A glutamate sits in the middle of a helix on our target, a TetR family transcriptional regulator from Pseudomonas. Beside it lie an aspartate, asparagines and a greasy patch of valine and methionine, and just beyond the helix is a proline-glycine loop.

The target sequence: MRDKATALRNQMVDVMERFANENPGIPAQVLMAGLGELVVQFSVSQVGPGMTIRFLDDLREAVQRLGQAH

The starting binder, an antibody Fv: VH: EVQLVESGGGLVQPDGSLRLSCAVSGYRVSDIFVHNWIRQAPGKGLEWVASVDKGGNKYYNPSVKGRITISRDDSKNTFYLQMNSLRAEDTAVYYCARSFKVAPLNTMSVWGQGTLVTVSS VL: DIQLTQSPSSLSASVGDRVTITCRASQSLSDEYNNYLNWYQQKPGKAPKLLIYAASTLRSGVPSRFSGSGSGTDFTLTISSLQPEDFATYYCQQTLTNEHTFGQGTKVEIK

Folding the sequences together gives this model.
Amino acid sequence: MRDKATALRNQMVDVMERFANENPGIPAQVLMAGLGELVVQFSVSQVGPGMTIRFLDDLREAVQRLGQAH
Amino acid sequence: EVQLVESGGGLVQPDGSLRLSCAVSGYRVSDIFVHNWIRQAPGKGLEWVASVDKGGNKYYNPSVKGRITISRDDSKNTFYLQMNSLRAEDTAVYYCARSFKVAPLNTMSVWGQGTLVTVSS
Amino acid sequence: DIQLTQSPSSLSASVGDRVTITCRASQSLSDEYNNYLNWYQQKPGKAPKLLIYAASTLRSGVPSRFSGSGSGTDFTLTISSLQPEDFATYYCQQTLTNEHTFGQGTKVEIK
């Protein structure tokens, strides 16, 4: 299940690059806004607001891990 | 169409200097990407030379540090490789390449056609 | 400083052959979730072309006969049925550090 999540992440990176190619000058904030909307809207649709908030707490912890790996 | 085009290669004497340019079209050199120089000596493999990211951080192969500088000019939509104190081992085709970094991933997916630098002995 | 060693340095093969190229790193290119290794194809007189990233993910538009595998220090590029357009030199690249390293290359020639 982790392997499939990683595969999806990698495919999304390809999509992000293609989108940037089609939209010259696109700011990082625009990409983040689009991806953020997708994550929130999909999660709320699947598990509701309460569990979505718990999921977002997990993402906050992931930020700390990436900062250490930098 | 996204395109990178190298220029400024040519024949140069040992201890000479040369500035290579990579003209960027189809996007802005100030966009979210990392910009890279890679070289390839005749009959040899690929060697990474230098990179500059969106934030202006610069990274160099230790073998060229101190002699080579990467830079970016947003107004000309171009990035550069300044090479000083050139040696015979610097003879190579120099490619510019754009990579997309989404930590921890970093893929060089767009390349120029290369420009030849020859350091005559 | 990370060293990448490819094997073999060159090979001769026929159209339709299964071809396997290995890349060995001097230290692990993996963490719990990621493999920091890319594969490129280069034809004579042309710039390299990205085939595979993160060890096993095909770049969009790359034929499915190409596959990548491995983790840690040992990685493999496989061409399941070699085609005429696949005769080229192949390079692995580590992306664990900002000081990128390429393997020395593997030349695939027509038998």

Every structure and binding effect here is computed rather than measured. HC and LC mark the binder's heavy and light chains, each numbered sequentially. A script chooses the edits, and each variant is built on and compared with the best design so far, the template.

Would you expect HC D31E with HC F100Y to loosen this binder's hold on the target?

Result: Yes, the predicted hold is far looser. In the template, HC Asp31 hydrogen-bonds to the backbone of target Gly25, and HC Phe100 rests on target Val13, Met16 and Glu17. The variant has no reliable pose. A longer acid may overshoot the backbone, or a hydroxyl may suit the greasy patch poorly.

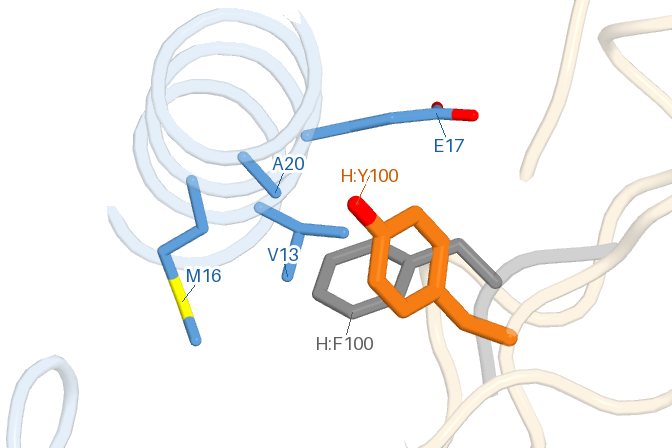
HC F100Y laid onto the template's pose near target Val13, Met16, Glu17 and Ala20, with the old side chain gray, the new one orange and the target blue. These views use one predicted model apiece and draw its polar contacts as dashes; only those that persist from model to model count as bonds in the text.

Is HC R28F a gain, a loss or neutral for binding?

Result: A predicted gain, and the new template. HC Arg28, in the first heavy-chain binding loop, only grazes target Gly25. Phenylalanine lies against both Pro24 and Gly25, probably because a flat ring suits a loop with no charged side chain there for arginine to pair with.

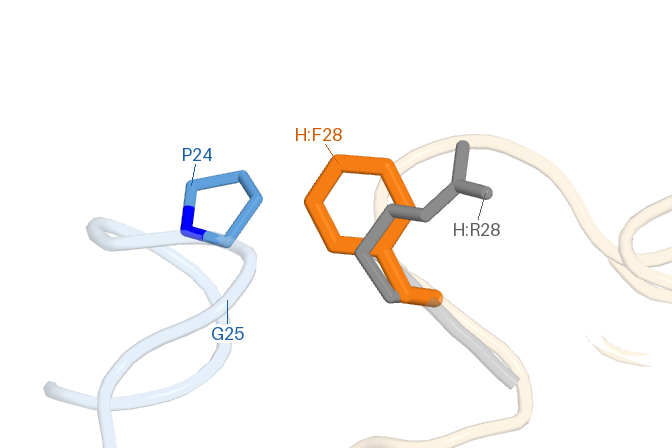
HC R28F beside target Pro24 and Gly25.

Where does HC S109A with LC Y36F, L58F and S60R stand relative to the template?

Result: Far behind in predicted binding, with no dependable pose. Alanine cannot make HC Ser109's hydrogen bond to target Glu17. The three LC positions barely reach the target, though an arginine at 60 might be repelled by target Arg18.

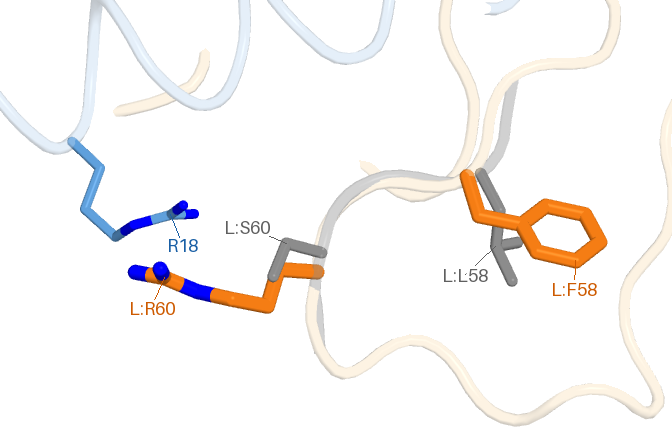
LC S60R and L58F laid onto the template's pose near target Arg18.

Would you expect HC R98Y with LC Y33V to loosen the hold?

Result: Yes, the model loosens it sharply and cannot place the binder with confidence. HC Arg98 forms a salt bridge with target Glu17 and a hydrogen bond with Asn21, while LC Tyr33 leans on target Arg2. Losing the charge pair is a plausible cause, but valine also has much less reach than the ring it replaces.

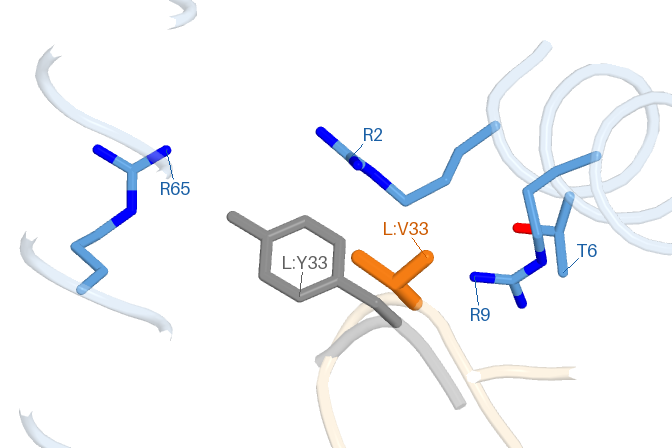
LC Y33V laid onto the template's pose among target Arg2, Thr6, Arg9 and Arg65.

How would you label HC I32L, R98T, P104A and T107V together: gain, loss or neutral?

Result: A large predicted loss, again without a trustworthy pose. HC Ile32 sits against target Ala28, while HC Pro104 and Thr107 are marginal contacts. This variant also removes HC Arg98, which strengthens the suspicion about its salt bridge without isolating it.

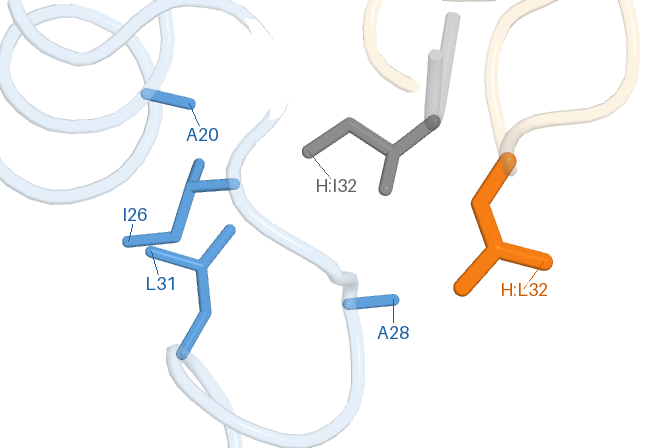
HC I32L near target Ala20, Ile26, Ala28 and Leu31.

Where does HC F28Q with LC T57S stand against the template?

Result: Behind it in predicted binding. LC Ser57 keeps threonine's hydrogen bond and packing with target Asn10. HC Gln28, however, only brushes target Gly25, so the lost ring contact is the likelier cause.

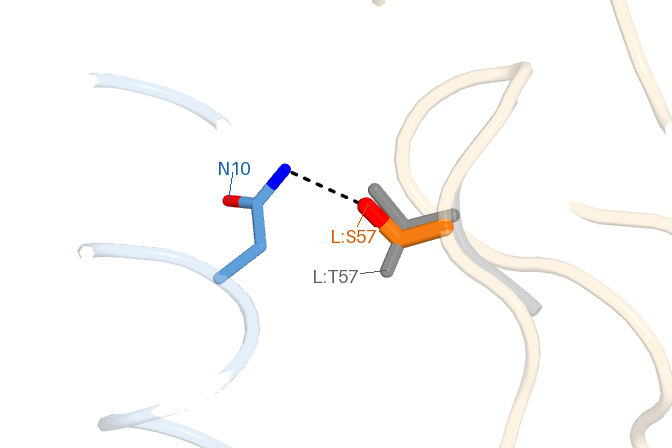
LC T57S beside target Asn10.

Would you expect HC F28R with LC T57N to weaken the grip?

Result: Yes, the computed grip weakens. LC Asn57 preserves the contacts with target Asn10, and HC Pro104 takes over from HC Leu105 against target Arg9. Restoring HC Arg28 gives up the packing on the target loop, consistent with the earlier single edit there.

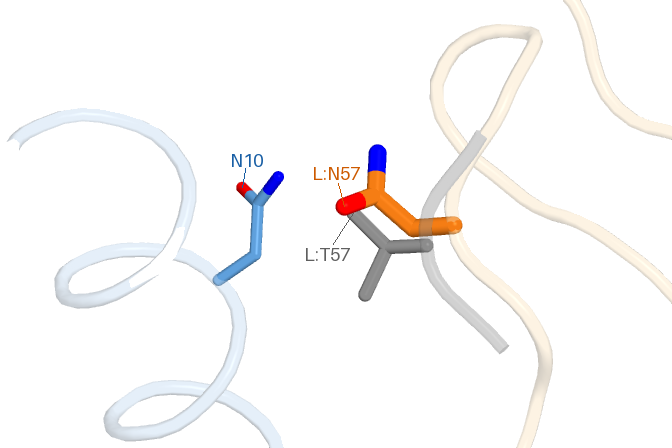
LC T57N beside target Asn10.

Is LC Y53L with LC A54L a gain, a loss or neutral?

Result: A large predicted loss, with no convincing pose. LC Tyr53, a framework residue, packs against target Asn10 and Asp14, hydrogen-bonding to the backbone of the first and to the second as well. Leucine's side chain can make neither bond, and extra bulk at LC 54 may crowd Asn10.

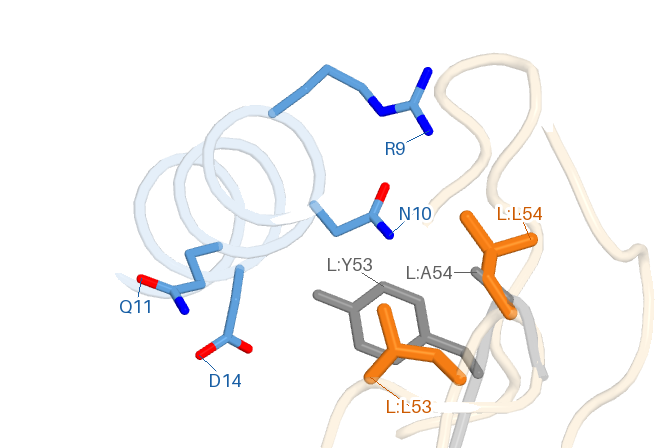
LC Y53L and A54L near target Arg9, Asn10, Gln11 and Asp14.

Where does HC L105I with HC T107R stand relative to the template?

Result: Ahead in predicted binding, so both edits carry forward. HC Thr107 hardly reaches target Glu17, whereas arginine forms salt bridges with both Asp14 and Glu17. HC Ile105 stays on target Val13 and trades Arg9 for Asn10.

Nearby, HC Phe33 settles on target Glu17 and HC Pro104 on Arg9, while LC Tyr53 lets go of Asp14 and LC Arg59 of Glu17. A well-placed positive charge between the acids probably outweighs those losses, though isoleucine may contribute.

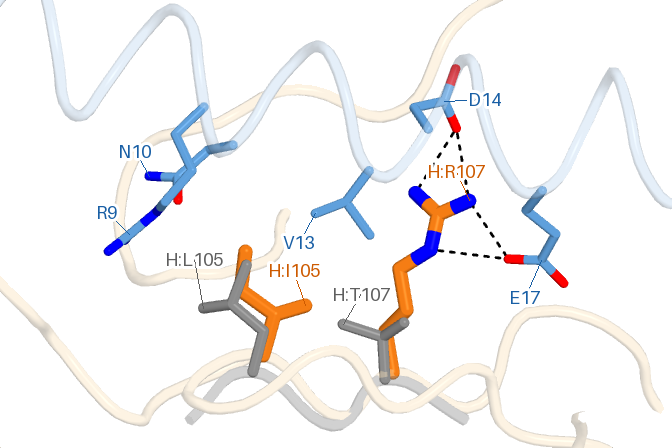
HC L105I and T107R with target Arg9, Asn10, Val13, Asp14 and Glu17.

Would you expect HC S109L with LC Y33M to loosen the hold?

Result: Yes, it is predicted to loosen. HC Leu109 loses serine's hydrogen bond to target Glu17, and LC Met33 still lies on target Arg2 but lacks tyrosine's hydrogen bond to it. LC Tyr53 regains its bond to target Asp14, apparently too little to offset the missing hydroxyls and reduced packing elsewhere.

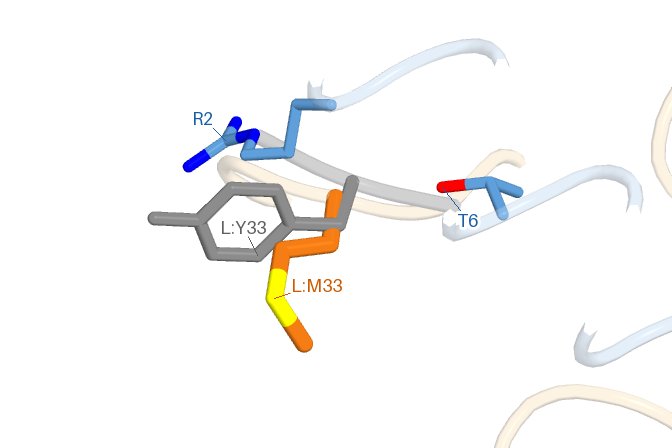
LC Y33M near target Arg2 and Thr6.

Do HC A103G and P104R with LC T57S and R59K make a gain, a loss or no difference?

Result: A predicted gain, and all four edits join the template. Their own contacts do not explain it. HC 103 stays clear of the target, HC Arg104 leaves target Arg9 and just brushes His70, LC Ser57 slips off target Asn10, and LC 59 remains marginal.

The benefit may come from neighbors resettling. LC Tyr33 now makes a backbone hydrogen bond with target Arg9, LC Asn34 switches its bond from Arg9 to Asn10, and LC Ser60 bonds to Asp14.

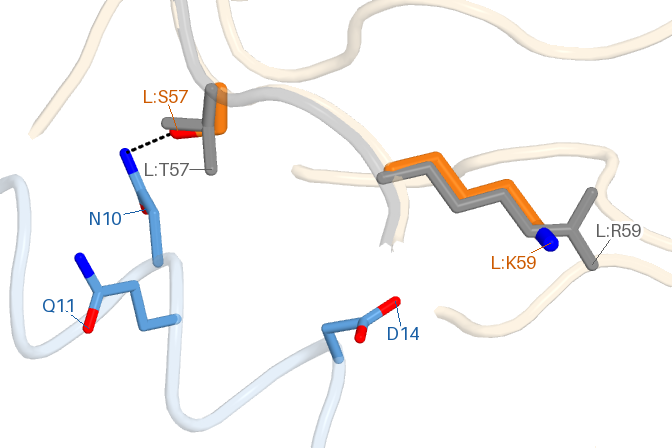
LC T57S and R59K near target Asn10, Gln11 and Asp14.

Where does HC F33A, F100W and R107F with LC E32S stand against the template?

Result: Far behind in predicted binding. HC Phe107 touches target Val13 and Glu17 but cannot form arginine's salt bridges. HC Trp100 shifts toward target Ala20 and hydrogen-bonds to the Val13 backbone, HC Ala33 loses a faint contact, and LC 32 stays peripheral. LC Lys59 picks up both target acids, which suggests that where the charge comes from matters, though the other edits cloud the comparison.

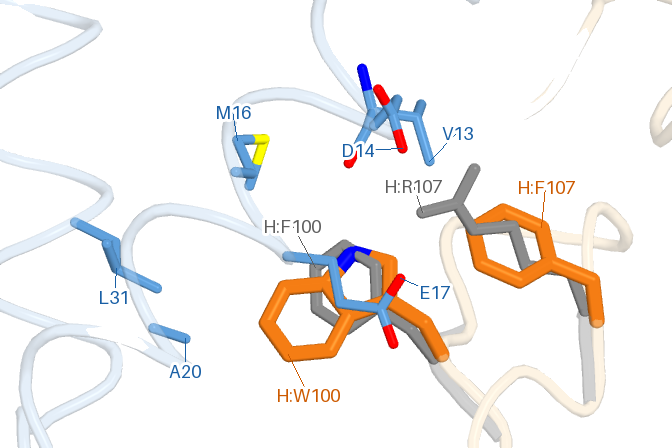
HC F100W and R107F among target Val13, Asp14, Met16, Glu17, Ala20 and Leu31.

Would you expect LC S57L with LC S60V to loosen the hold?

Result: Yes, by a large predicted margin. LC Leu57 packs against target Asn10, but LC Tyr53 loses its packing there, and LC Val60 cannot keep serine's hydrogen bond to target Asp14. Greasy side chains seem a poor match for this polar stretch.

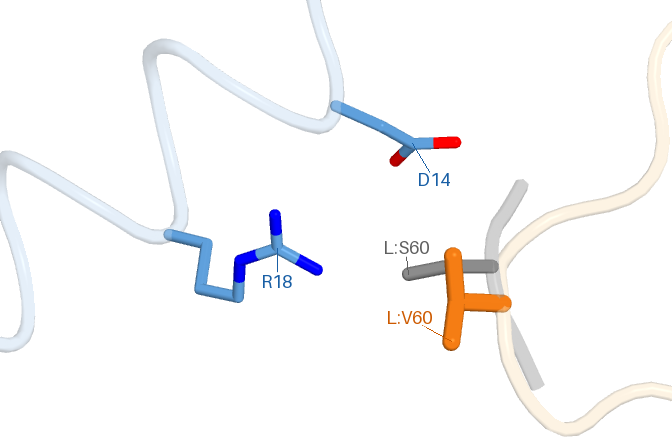
LC S60V near target Asp14 and Arg18.

Are HC G26R and F33S with LC A54P and S57L a gain, a loss or neutral?

Result: A large predicted loss, and the pose becomes uncertain. All four original residues touch the target only lightly, the HC pair around Asn21 and the LC pair at Asn10, so contacts explain little. Removing a glycine or adding a proline may distort the binding loops.

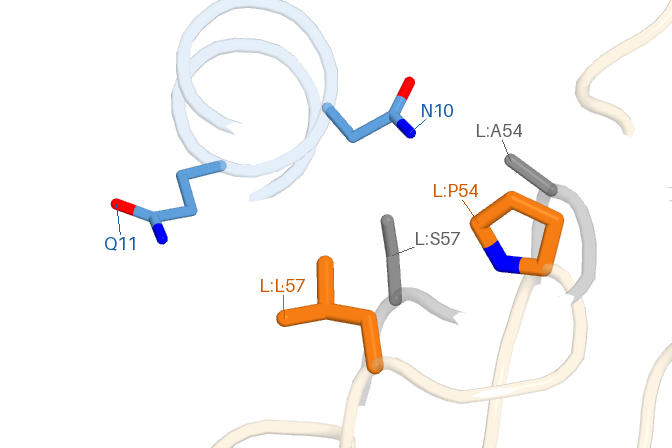
LC S57L and A54P near target Asn10 and Gln11.

Where does LC N98D with LC H100L stand relative to the template?

Result: About level in predicted binding, so the template stays. Both positions lie in the third light-chain binding loop, and neither makes steady contact with the target before or after.

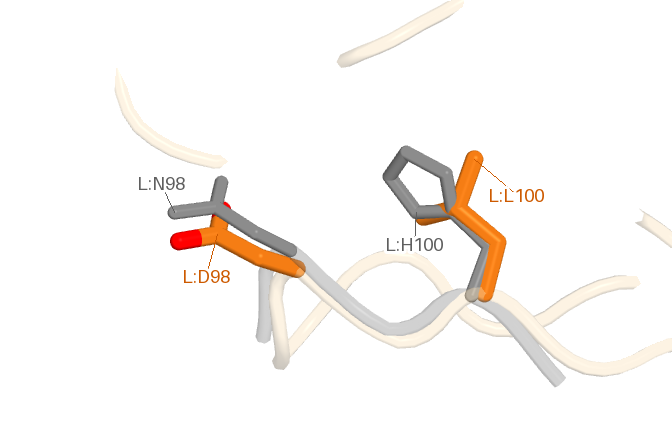
LC N98D and H100L, with no target residue close enough to draw.

The best design overall carries HC R28F, A103G, P104R, L105I and T107R with LC T57S and R59K. It is predicted to bind far better than the start, with moderate confidence in the modelled interface.

Its sequence: VH: EVQLVESGGGLVQPDGSLRLSCAVSGYFVSDIFVHNWIRQAPGKGLEWVASVDKGGNKYYNPSVKGRITISRDDSKNTFYLQMNSLRAEDTAVYYCARSFKVGRINRMSVWGQGTLVTVSS VL: DIQLTQSPSSLSASVGDRVTITCRASQSLSDEYNNYLNWYQQKPGKAPKLLIYAASSLKSGVPSRFSGSGSGTDFTLTISSLQPEDFATYYCQQTLTNEHTFGQGTKVEIK

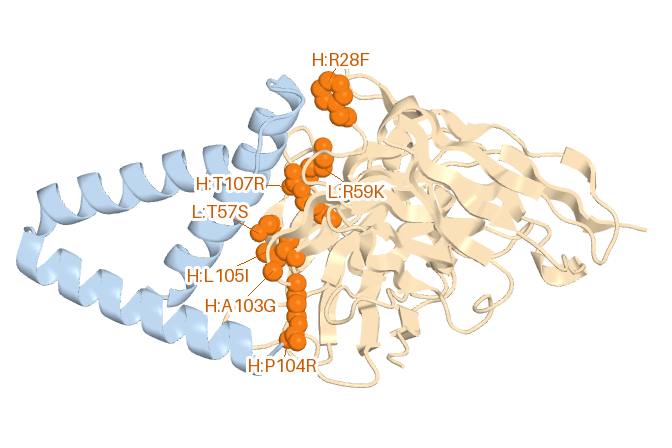
The final complex, with the target pale blue, the binder pale orange and the changed side chains as orange spheres.

So what does this target want? The predictions favor positive charge at its acids: HC Arg107 spanning Asp14 and Glu17, and HC Arg98 holding Glu17 and Asn21. They favor nonpolar cover next door, with HC Phe100 and Val102 at the Val13 patch and HC Ile32 on Ala28. The ring of HC Phe28 on target Pro24 and Gly25 is the one benefit shown by a single edit, and HC Asp31 bonds to the same loop.

Around these, the predictions favor hydrogen-bonding side chains: HC Ser109 for target Glu17, LC Ser60 for Asp14, and LC Asn34 and Tyr53 for Asn10, with LC Tyr33 reaching Arg9 and Leu66. Most of this evidence comes from grouped edits, but it argues against removing either HC arginine, putting a long polar side chain at HC 28, or making the polar contacts greasy.